# Mutating a nanobody against a Halomonas thioesterase domain

The target is a putative thioesterase domain-containing protein from Halomonas, possibly just one domain of it. The binding site combines a helical face, rich in hydrophobic side chains, with a neighboring strand and loop.

Target sequence: MVGALGITHMAREGDSLTWQLVLAPSLNDKGTGFGGALTAQTTLLGWCWVTLWLRERGLARDVVVAESRQRFHAPVTGDYRLICTPQDPQGPDALAERLRERGKGRIALDQSLYCGDTLCLRATGSYAVLPEA

Starting nanobody: QVQLQESGGGLVQAGGSLRVSCAASGRTFRPLAMAWFRQAPGKEREFLAAMFLEMIAFYGDSVRGRFTISRDYAKNSVDLQLDGLRPEDTAVYYCAADGGGFLTISADGFGYWGQGTQVTVSS

In silico complex, binder last:
Amino acid sequence: MVGALGITHMAREGDSLTWQLVLAPSLNDKGTGFGGALTAQTTLLGWCWVTLWLRERGLARDVVVAESRQRFHAPVTGDYRLICTPQDPQGPDALAERLRERGKGRIALDQSLYCGDTLCLRATGSYAVLPEA
Amino acid sequence: QVQLQESGGGLVQAGGSLRVSCAASGRTFRPLAMAWFRQAPGKEREFLAAMFLEMIAFYGDSVRGRFTISRDYAKNSVDLQLDGLRPEDTAVYYCAADGGGFLTISADGFGYWGQGTQVTVSS
């Protein structure tokens, strides 16, 4: 259960999905964000992006993370925001076409974590939409 | 036809706890979000918490840390644990579902509503 996350706001703007989060639930012993929790949040946001995109189109499909990669640039020392966007602006259209043709598809998404103006974590991942069960 | 039914309300002393539950009818009903709101007399409905995509909890500022939303997959219900209750928590607690326009924590974004369950907190 992800009920311990400190999400305070979620907004969709164009092809971007943004979370605003308080740091406290994700603290390590040093008073900064725990990397494992932050990493999991990037992947979860990507999953949410695809799932929401599907629901907007009347589809209810299983979504899995096929691969992900994260790079930390700075410690997260305060409340933060996490932004998910398609890596390729044409990715959503390509996914829609693949789903129509094959009943499954993949999309590459990027996530960026900002504390203030500082980019603290960048992630990329491939998200697979599975065929109907 | 979607129906939501709240249960678990009642009278409790300040500092006490209650658990309210929201059951949804229809085994194929998979709303984008299920949420809890409350409405005290003379006030507007207030967002408390939501379960987005069956797994992501989202809380209103006034109840963060005191209330916990959870899902019972076997009963297809969404529960709200109310801890540290105060007299100002007295209200009708409403379950809502299918925030089609997606969360800005506005009641206007939810298309399905239960009848509500009364929670009364005495001093």

Residues are numbered sequentially along each chain, without an antibody numbering scheme. All structures and binding effects here are computed, not measured.

CDR2 supplies most of the starting contacts, reaching target residues such as Met10, Trp47 and Cys48, while CDR1 lies against Leu52 and Arg55 of the target. Each mutant is built from the baseline, the best design so far, and compared with it.

## CDR2 on the helical face

M55F is predicted to weaken binding sharply. The binder's Met55 packs against target Trp47, whereas the mutant has no reliable docked position. Both side chains are hydrophobic, but methionine can bend around a neighbor, and a rigid ring may not fit the same space. Met55 stays.

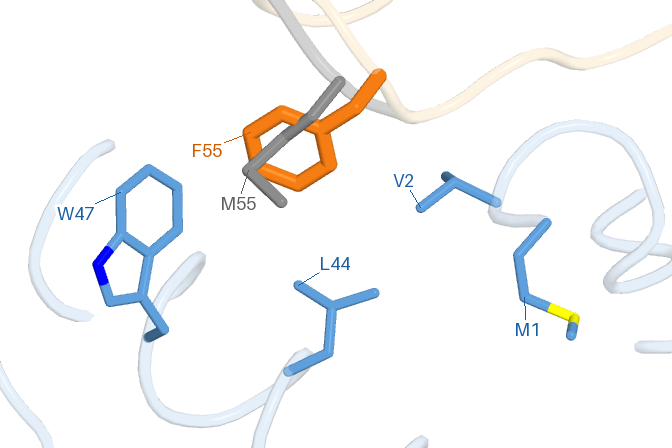
M55F near Met1, Val2, Leu44 and Trp47, with the old side chain in gray, the new one in orange and target residues in blue. These views use one predicted model apiece and draw its polar contacts as dashes; the text counts only contacts that most of the models share.

F52L leaves predicted binding about the same. The binder's Phe52 touches target Met10 and Cys48, and the smaller leucine retains only Met10. The ring seems dispensable in this setting, but with no gain the baseline stands.

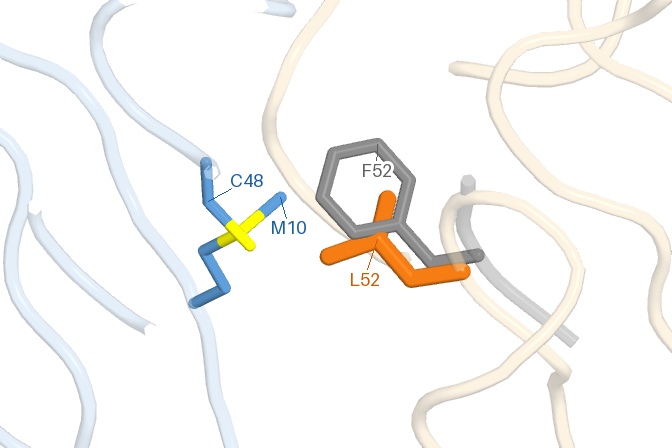
F52L beside target Met10 and Cys48.

## The CDR3 and CDR2 loops around the target strand

L103R is predicted to strengthen binding. The binder's Leu103 only grazes target Met10, while Arg103 forms a hydrogen bond between its backbone and that of target Arg12. Binder Ala57 loses its packing on target Gly3. Because the new bond uses main-chain atoms, arginine may help indirectly, by changing how the loop sits. This mutant becomes the baseline.

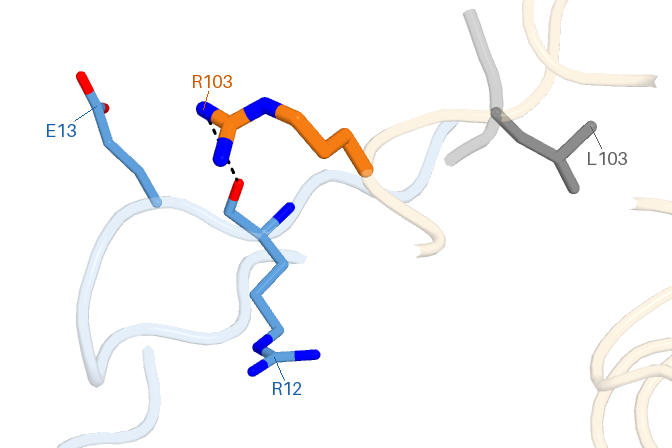
L103R with target Arg12 and Glu13, the old binder overlaid on the new pose.

With F102P, binding is predicted to weaken. The binder's Phe102 rests on target Met10, but proline gives this up and just brushes target Leu52. Binder Met55 picks up target Val2. Proline restricts the backbone and lacks an amide hydrogen, which probably suits a loop lying along a strand poorly. It is not kept.

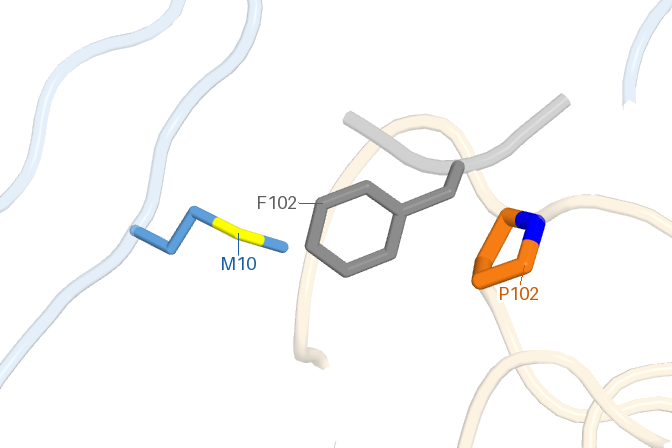
F102P next to target Met10.

A57V makes little difference to predicted binding. Valine turns the binder's faint contact with target Gly3 into real packing, but glycine offers little hydrophobic surface, so there may be little to gain. The baseline keeps Ala57.

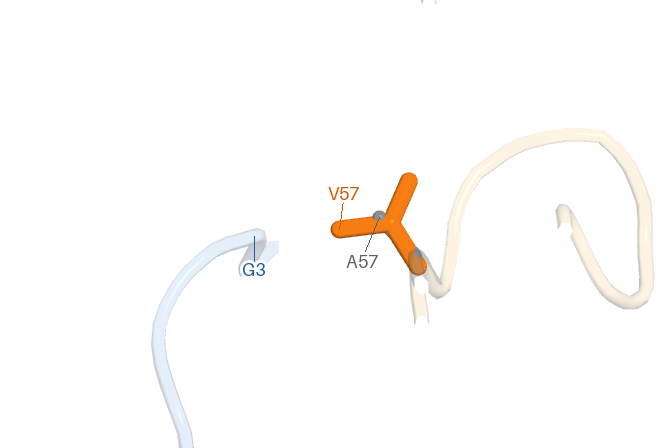
A57V facing target Gly3.

Together, F52Y and R103G are predicted to weaken binding severely. In the baseline, binder Phe52 packs on target Met10 and Leu52, and Arg103 bonds to the target's Arg12 backbone. The double mutant cannot be placed with confidence. Tyrosine may push a hydroxyl into nonpolar surroundings, and glycine may loosen CDR3, but their effects cannot be separated. Both are discarded.

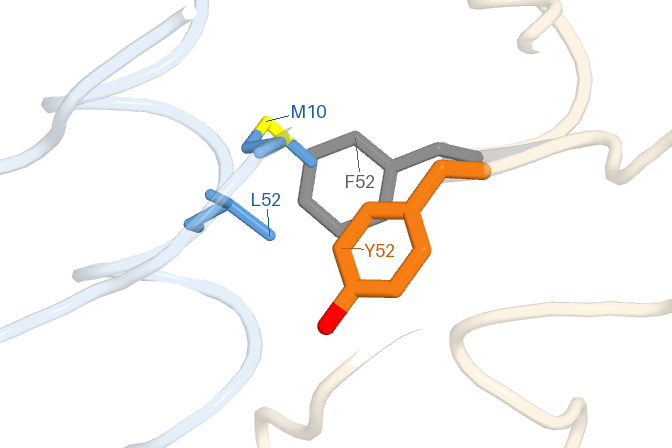
F52Y with target Met10 and Leu52.

F52L, now on the baseline carrying Arg103, is predicted to strengthen binding. The leucine keeps target Met10 and drops the ring's contact with target Leu52. The gains lie nearby: binder Leu53 packs on target Leu52, Phe58 reaches target Trp19, and Tyr59 makes a backbone hydrogen bond with target Ile7. A smaller side chain apparently lets CDR2 settle more closely. The same mutation was neutral before L103R, so its value seems to depend on context. It joins the baseline.

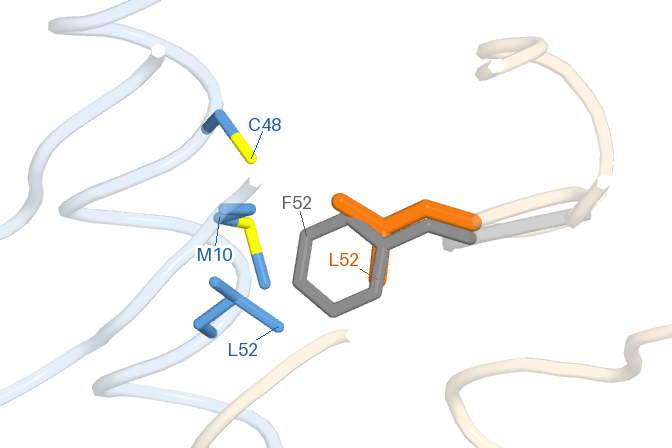
F52L among target Met10, Cys48 and Leu52.

Y59A is predicted to weaken binding, although alanine preserves the backbone bond to target Ile7. Binder Leu52 gains contact with target Leu52, but binder Leu32 loses it, Phe58 leaves target Trp19, and Arg30 moves away from target Arg55. The tyrosine ring may support the binder's shape more than it grips the target. Tyr59 is retained.

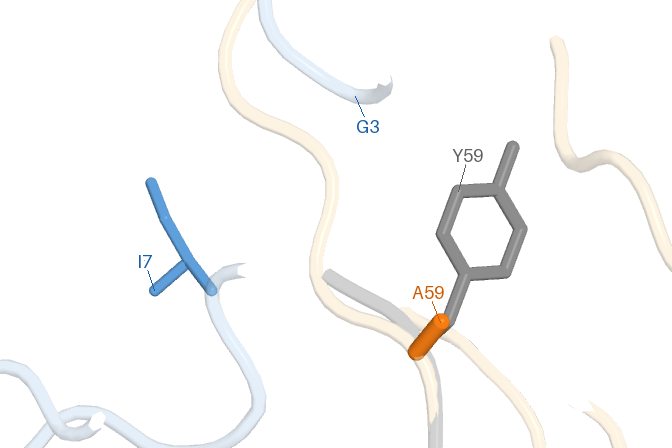
Y59A near target Gly3 and Ile7.

The pair G101V and F102V is predicted to strengthen binding. The binder's Gly101 has no stable contact, whereas Val101 packs against target Glu56. Val102 preserves both the Met10 packing and the backbone hydrogen bond to target Arg12 that Phe102 makes in this baseline. Binder Thr104 loses a hydrogen bond to target His9. Valines favor an extended backbone and may steady the loop, though neither mutation can be credited alone. Both enter the baseline.

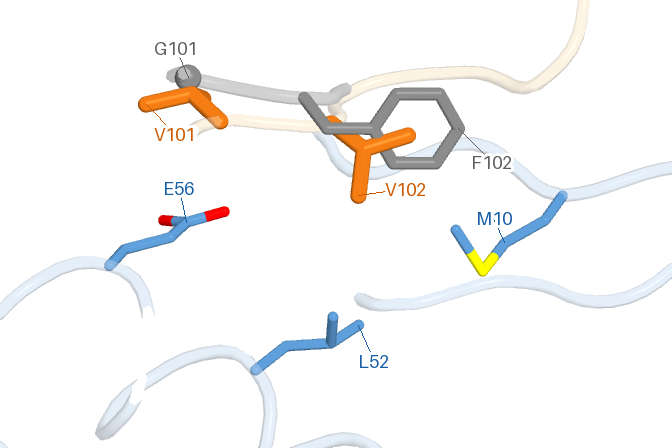
G101V and F102V with target Met10, Leu52 and Glu56.

## CDR1 at the rim

R30I has no clear effect on predicted binding. The binder's Arg30 sits near target Arg55, another positive charge, and isoleucine removes that pairing without making a lasting contact. Any repulsion is probably mild, perhaps screened by water. The baseline is unchanged.

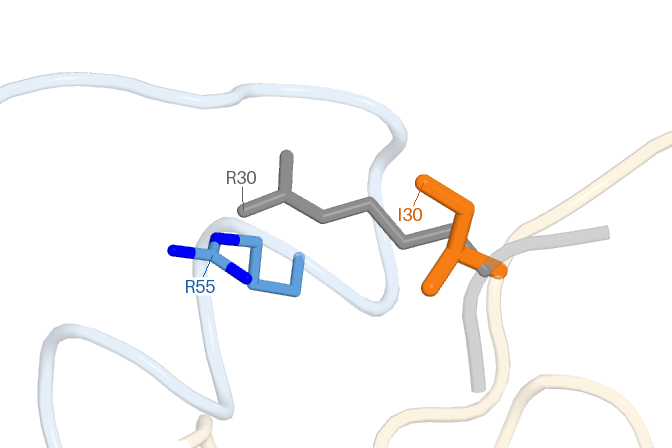
R30I opposite target Arg55.

## CDR3 along the strand edge

R103A is predicted to weaken binding. Alanine still pairs with the backbone of target Arg12, but its neighbors suffer: binder Val101 leaves target Glu56, Val102 loses its bond to Arg12, and Ile105 no longer packs on target His9. Since leucine also fares worse than arginine here, the backbone bond alone cannot be the whole story, and the long polar side chain may help position the loop. Arg103 stays.

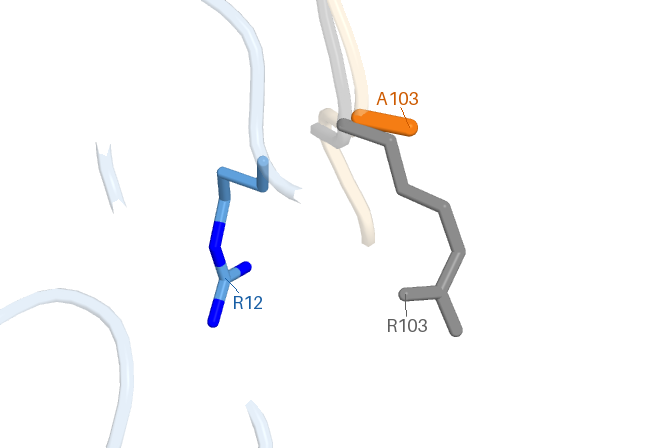
R103A alongside target Arg12.

Predicted binding holds roughly steady with I105L. The binder's Ile105 packs on target His9 and Met10 and bonds to the Met10 backbone, while leucine keeps only the Met10 packing. Binder Val101 also loses target Glu56, and Thr104 its bond to the Met10 backbone. The contacts do not explain why these losses cost so little. Ile105 remains in the baseline.

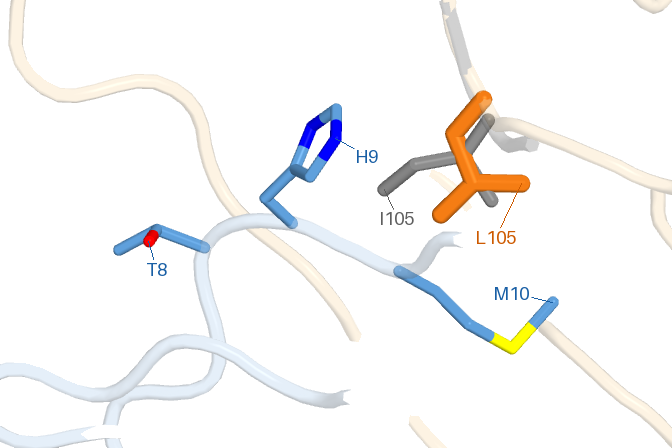
I105L by target Thr8, His9 and Met10.

I105K is predicted to weaken binding greatly. Lysine touches target His9 and hydrogen-bonds to the Thr8 backbone, but abandons Met10. The binder also loses the bond from Tyr59 to target Ile7, and the packing of framework Arg64 on Val22 and of Val101 on Glu56. Isoleucine and leucine both cover Met10, which suggests that this position needs a nonpolar side chain. Lysine is not carried forward.

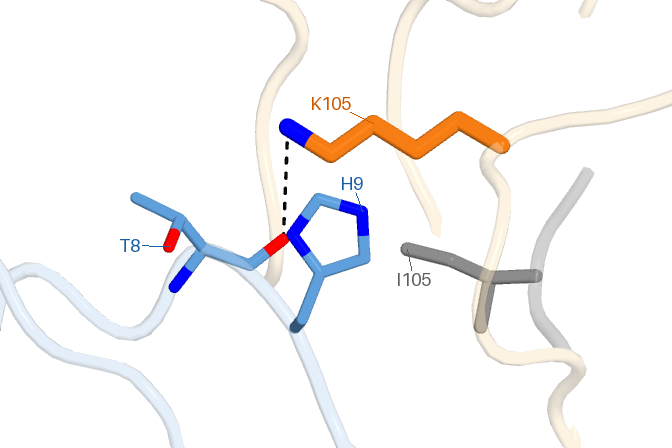
I105K with target Thr8 and His9, the old binder overlaid on the new pose.

## Where the loops meet the helix

The reversion L52F is predicted to weaken binding by a wide margin. The ring adds target Cys48 to the leucine's contacts with target Met10 and Leu52, and binder Arg30 now packs on target Arg55. However, binder Leu53 loses target Leu52, Val101 loses Glu56, and Val102 loses its bond to Arg12. With CDR3 remodeled, the bulkier residue seems to gain contacts at its neighbors' expense. The baseline keeps leucine.

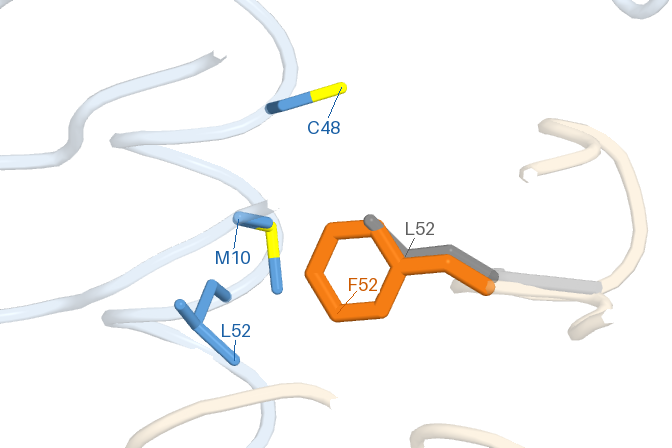
L52F among target Met10, Cys48 and Leu52.

For G100S, the prediction is weaker binding. The binder's Gly100 skims target Glu56, and serine adds only a marginal contact with Arg55. Meanwhile, the salt bridge from binder Glu54 to target Arg55 disappears, as does Ile105's packing on target His9. Glycine may allow a backbone shape that serine disfavors, and it is retained.

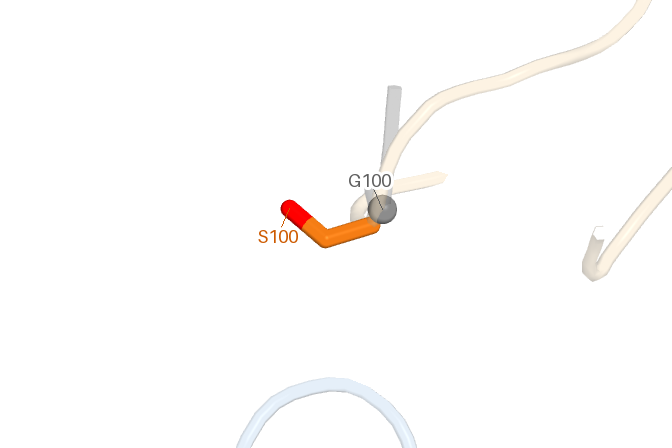
G100S, with no target residue close enough to be drawn.

L32Q is predicted to leave binding essentially unchanged. The binder's Leu32 packs on target Leu52 and Arg55. Glutamine keeps the first contact, loses the second, and hydrogen-bonds to target Arg12 and the Leu52 backbone. The new bonds may merely offset the lost packing and the cost of shedding water. Leu32 stays.

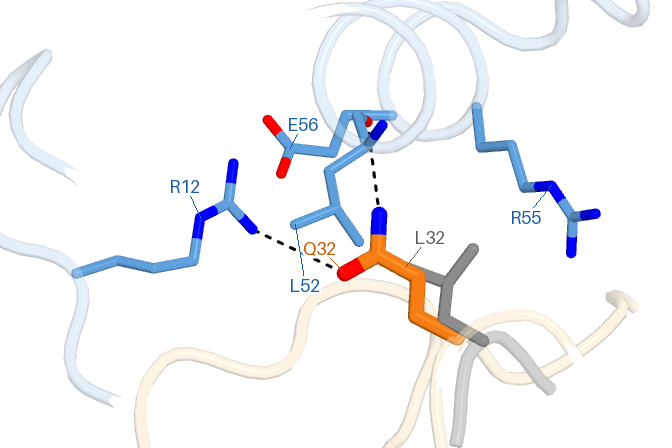
L32Q with target Arg12, Leu52, Arg55 and Glu56.

L52I is predicted to weaken binding. Isoleucine holds target Met10 but loses target Leu52. In CDR3, Val102's backbone bond switches from target Arg12 to Glu56, Val101 stops packing on Glu56, and Thr104 loses its bond to the Met10 backbone. Isoleucine matches leucine in size but branches nearer the backbone, so shape appears to matter as well as bulk. The mutation is dropped.

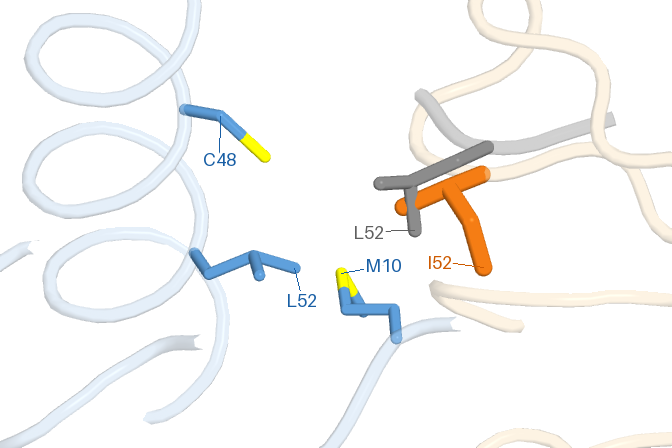
L52I beside target Met10, Cys48 and Leu52.

Combining P31G with V101M is predicted to weaken binding. Neither proline nor glycine at binder position 31 makes a persistent contact, and methionine packs on target Glu56 as valine does. The one loss is binder Ile56's contact with target Leu44. Both mutations add flexibility, a plausible cost, but the contacts do not show which is responsible. Neither is kept.

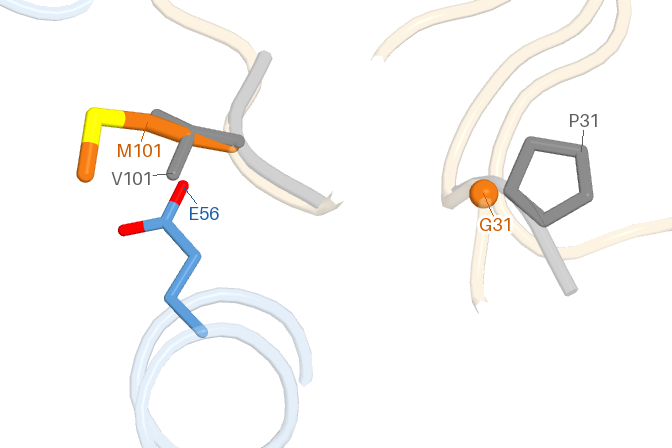
V101M and P31G, shown with target Glu56.

## The design and its interface

The best design carries F52L, G101V, F102V and L103R. It is predicted to bind much more strongly than the starting nanobody, with a confidently modeled interface.

Final nanobody: QVQLQESGGGLVQAGGSLRVSCAASGRTFRPLAMAWFRQAPGKEREFLAAMLLEMIAFYGDSVRGRFTISRDYAKNSVDLQLDGLRPEDTAVYYCAADGGVVRTISADGFGYWGQGTQVTVSS

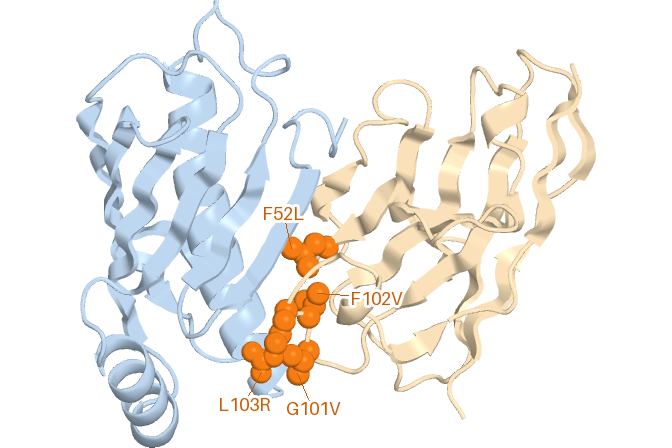
The final complex, with the target in pale blue, the binder in pale orange and the side chains that differ from the start as orange spheres.

The predictions favor a hydrophobic CDR2 against the target's helical face. Binder Leu53, Met55 and Ile56 together cover target Leu44, Trp47, Cys48, Thr51 and Leu52, while Phe58 lies over Ile7, His9, Met10 and Trp19. Glu54 supplies a negative partner for target Arg55. Once Arg103 is present, binder position 52 does best with leucine.

They also favor backbone hydrogen bonds along the target's Ile7 to Arg12 stretch, made by binder Tyr59 and CDR3. That loop fares best with glycine at 100, the valine pair at 101 and 102, arginine at 103, and isoleucine or leucine at 105 to cover target Met10.

The changes to avoid, by these predictions, are rings at binder positions 52 and 55, isoleucine at 52, serine at 100, proline at 102, lysine at 105, and trimming Tyr59 or Arg103 to alanine. Positions 30, 32 and 57 tolerate the substitutions tried, with no predicted gain. An extra contact appears useful only when the surrounding loops keep their fit.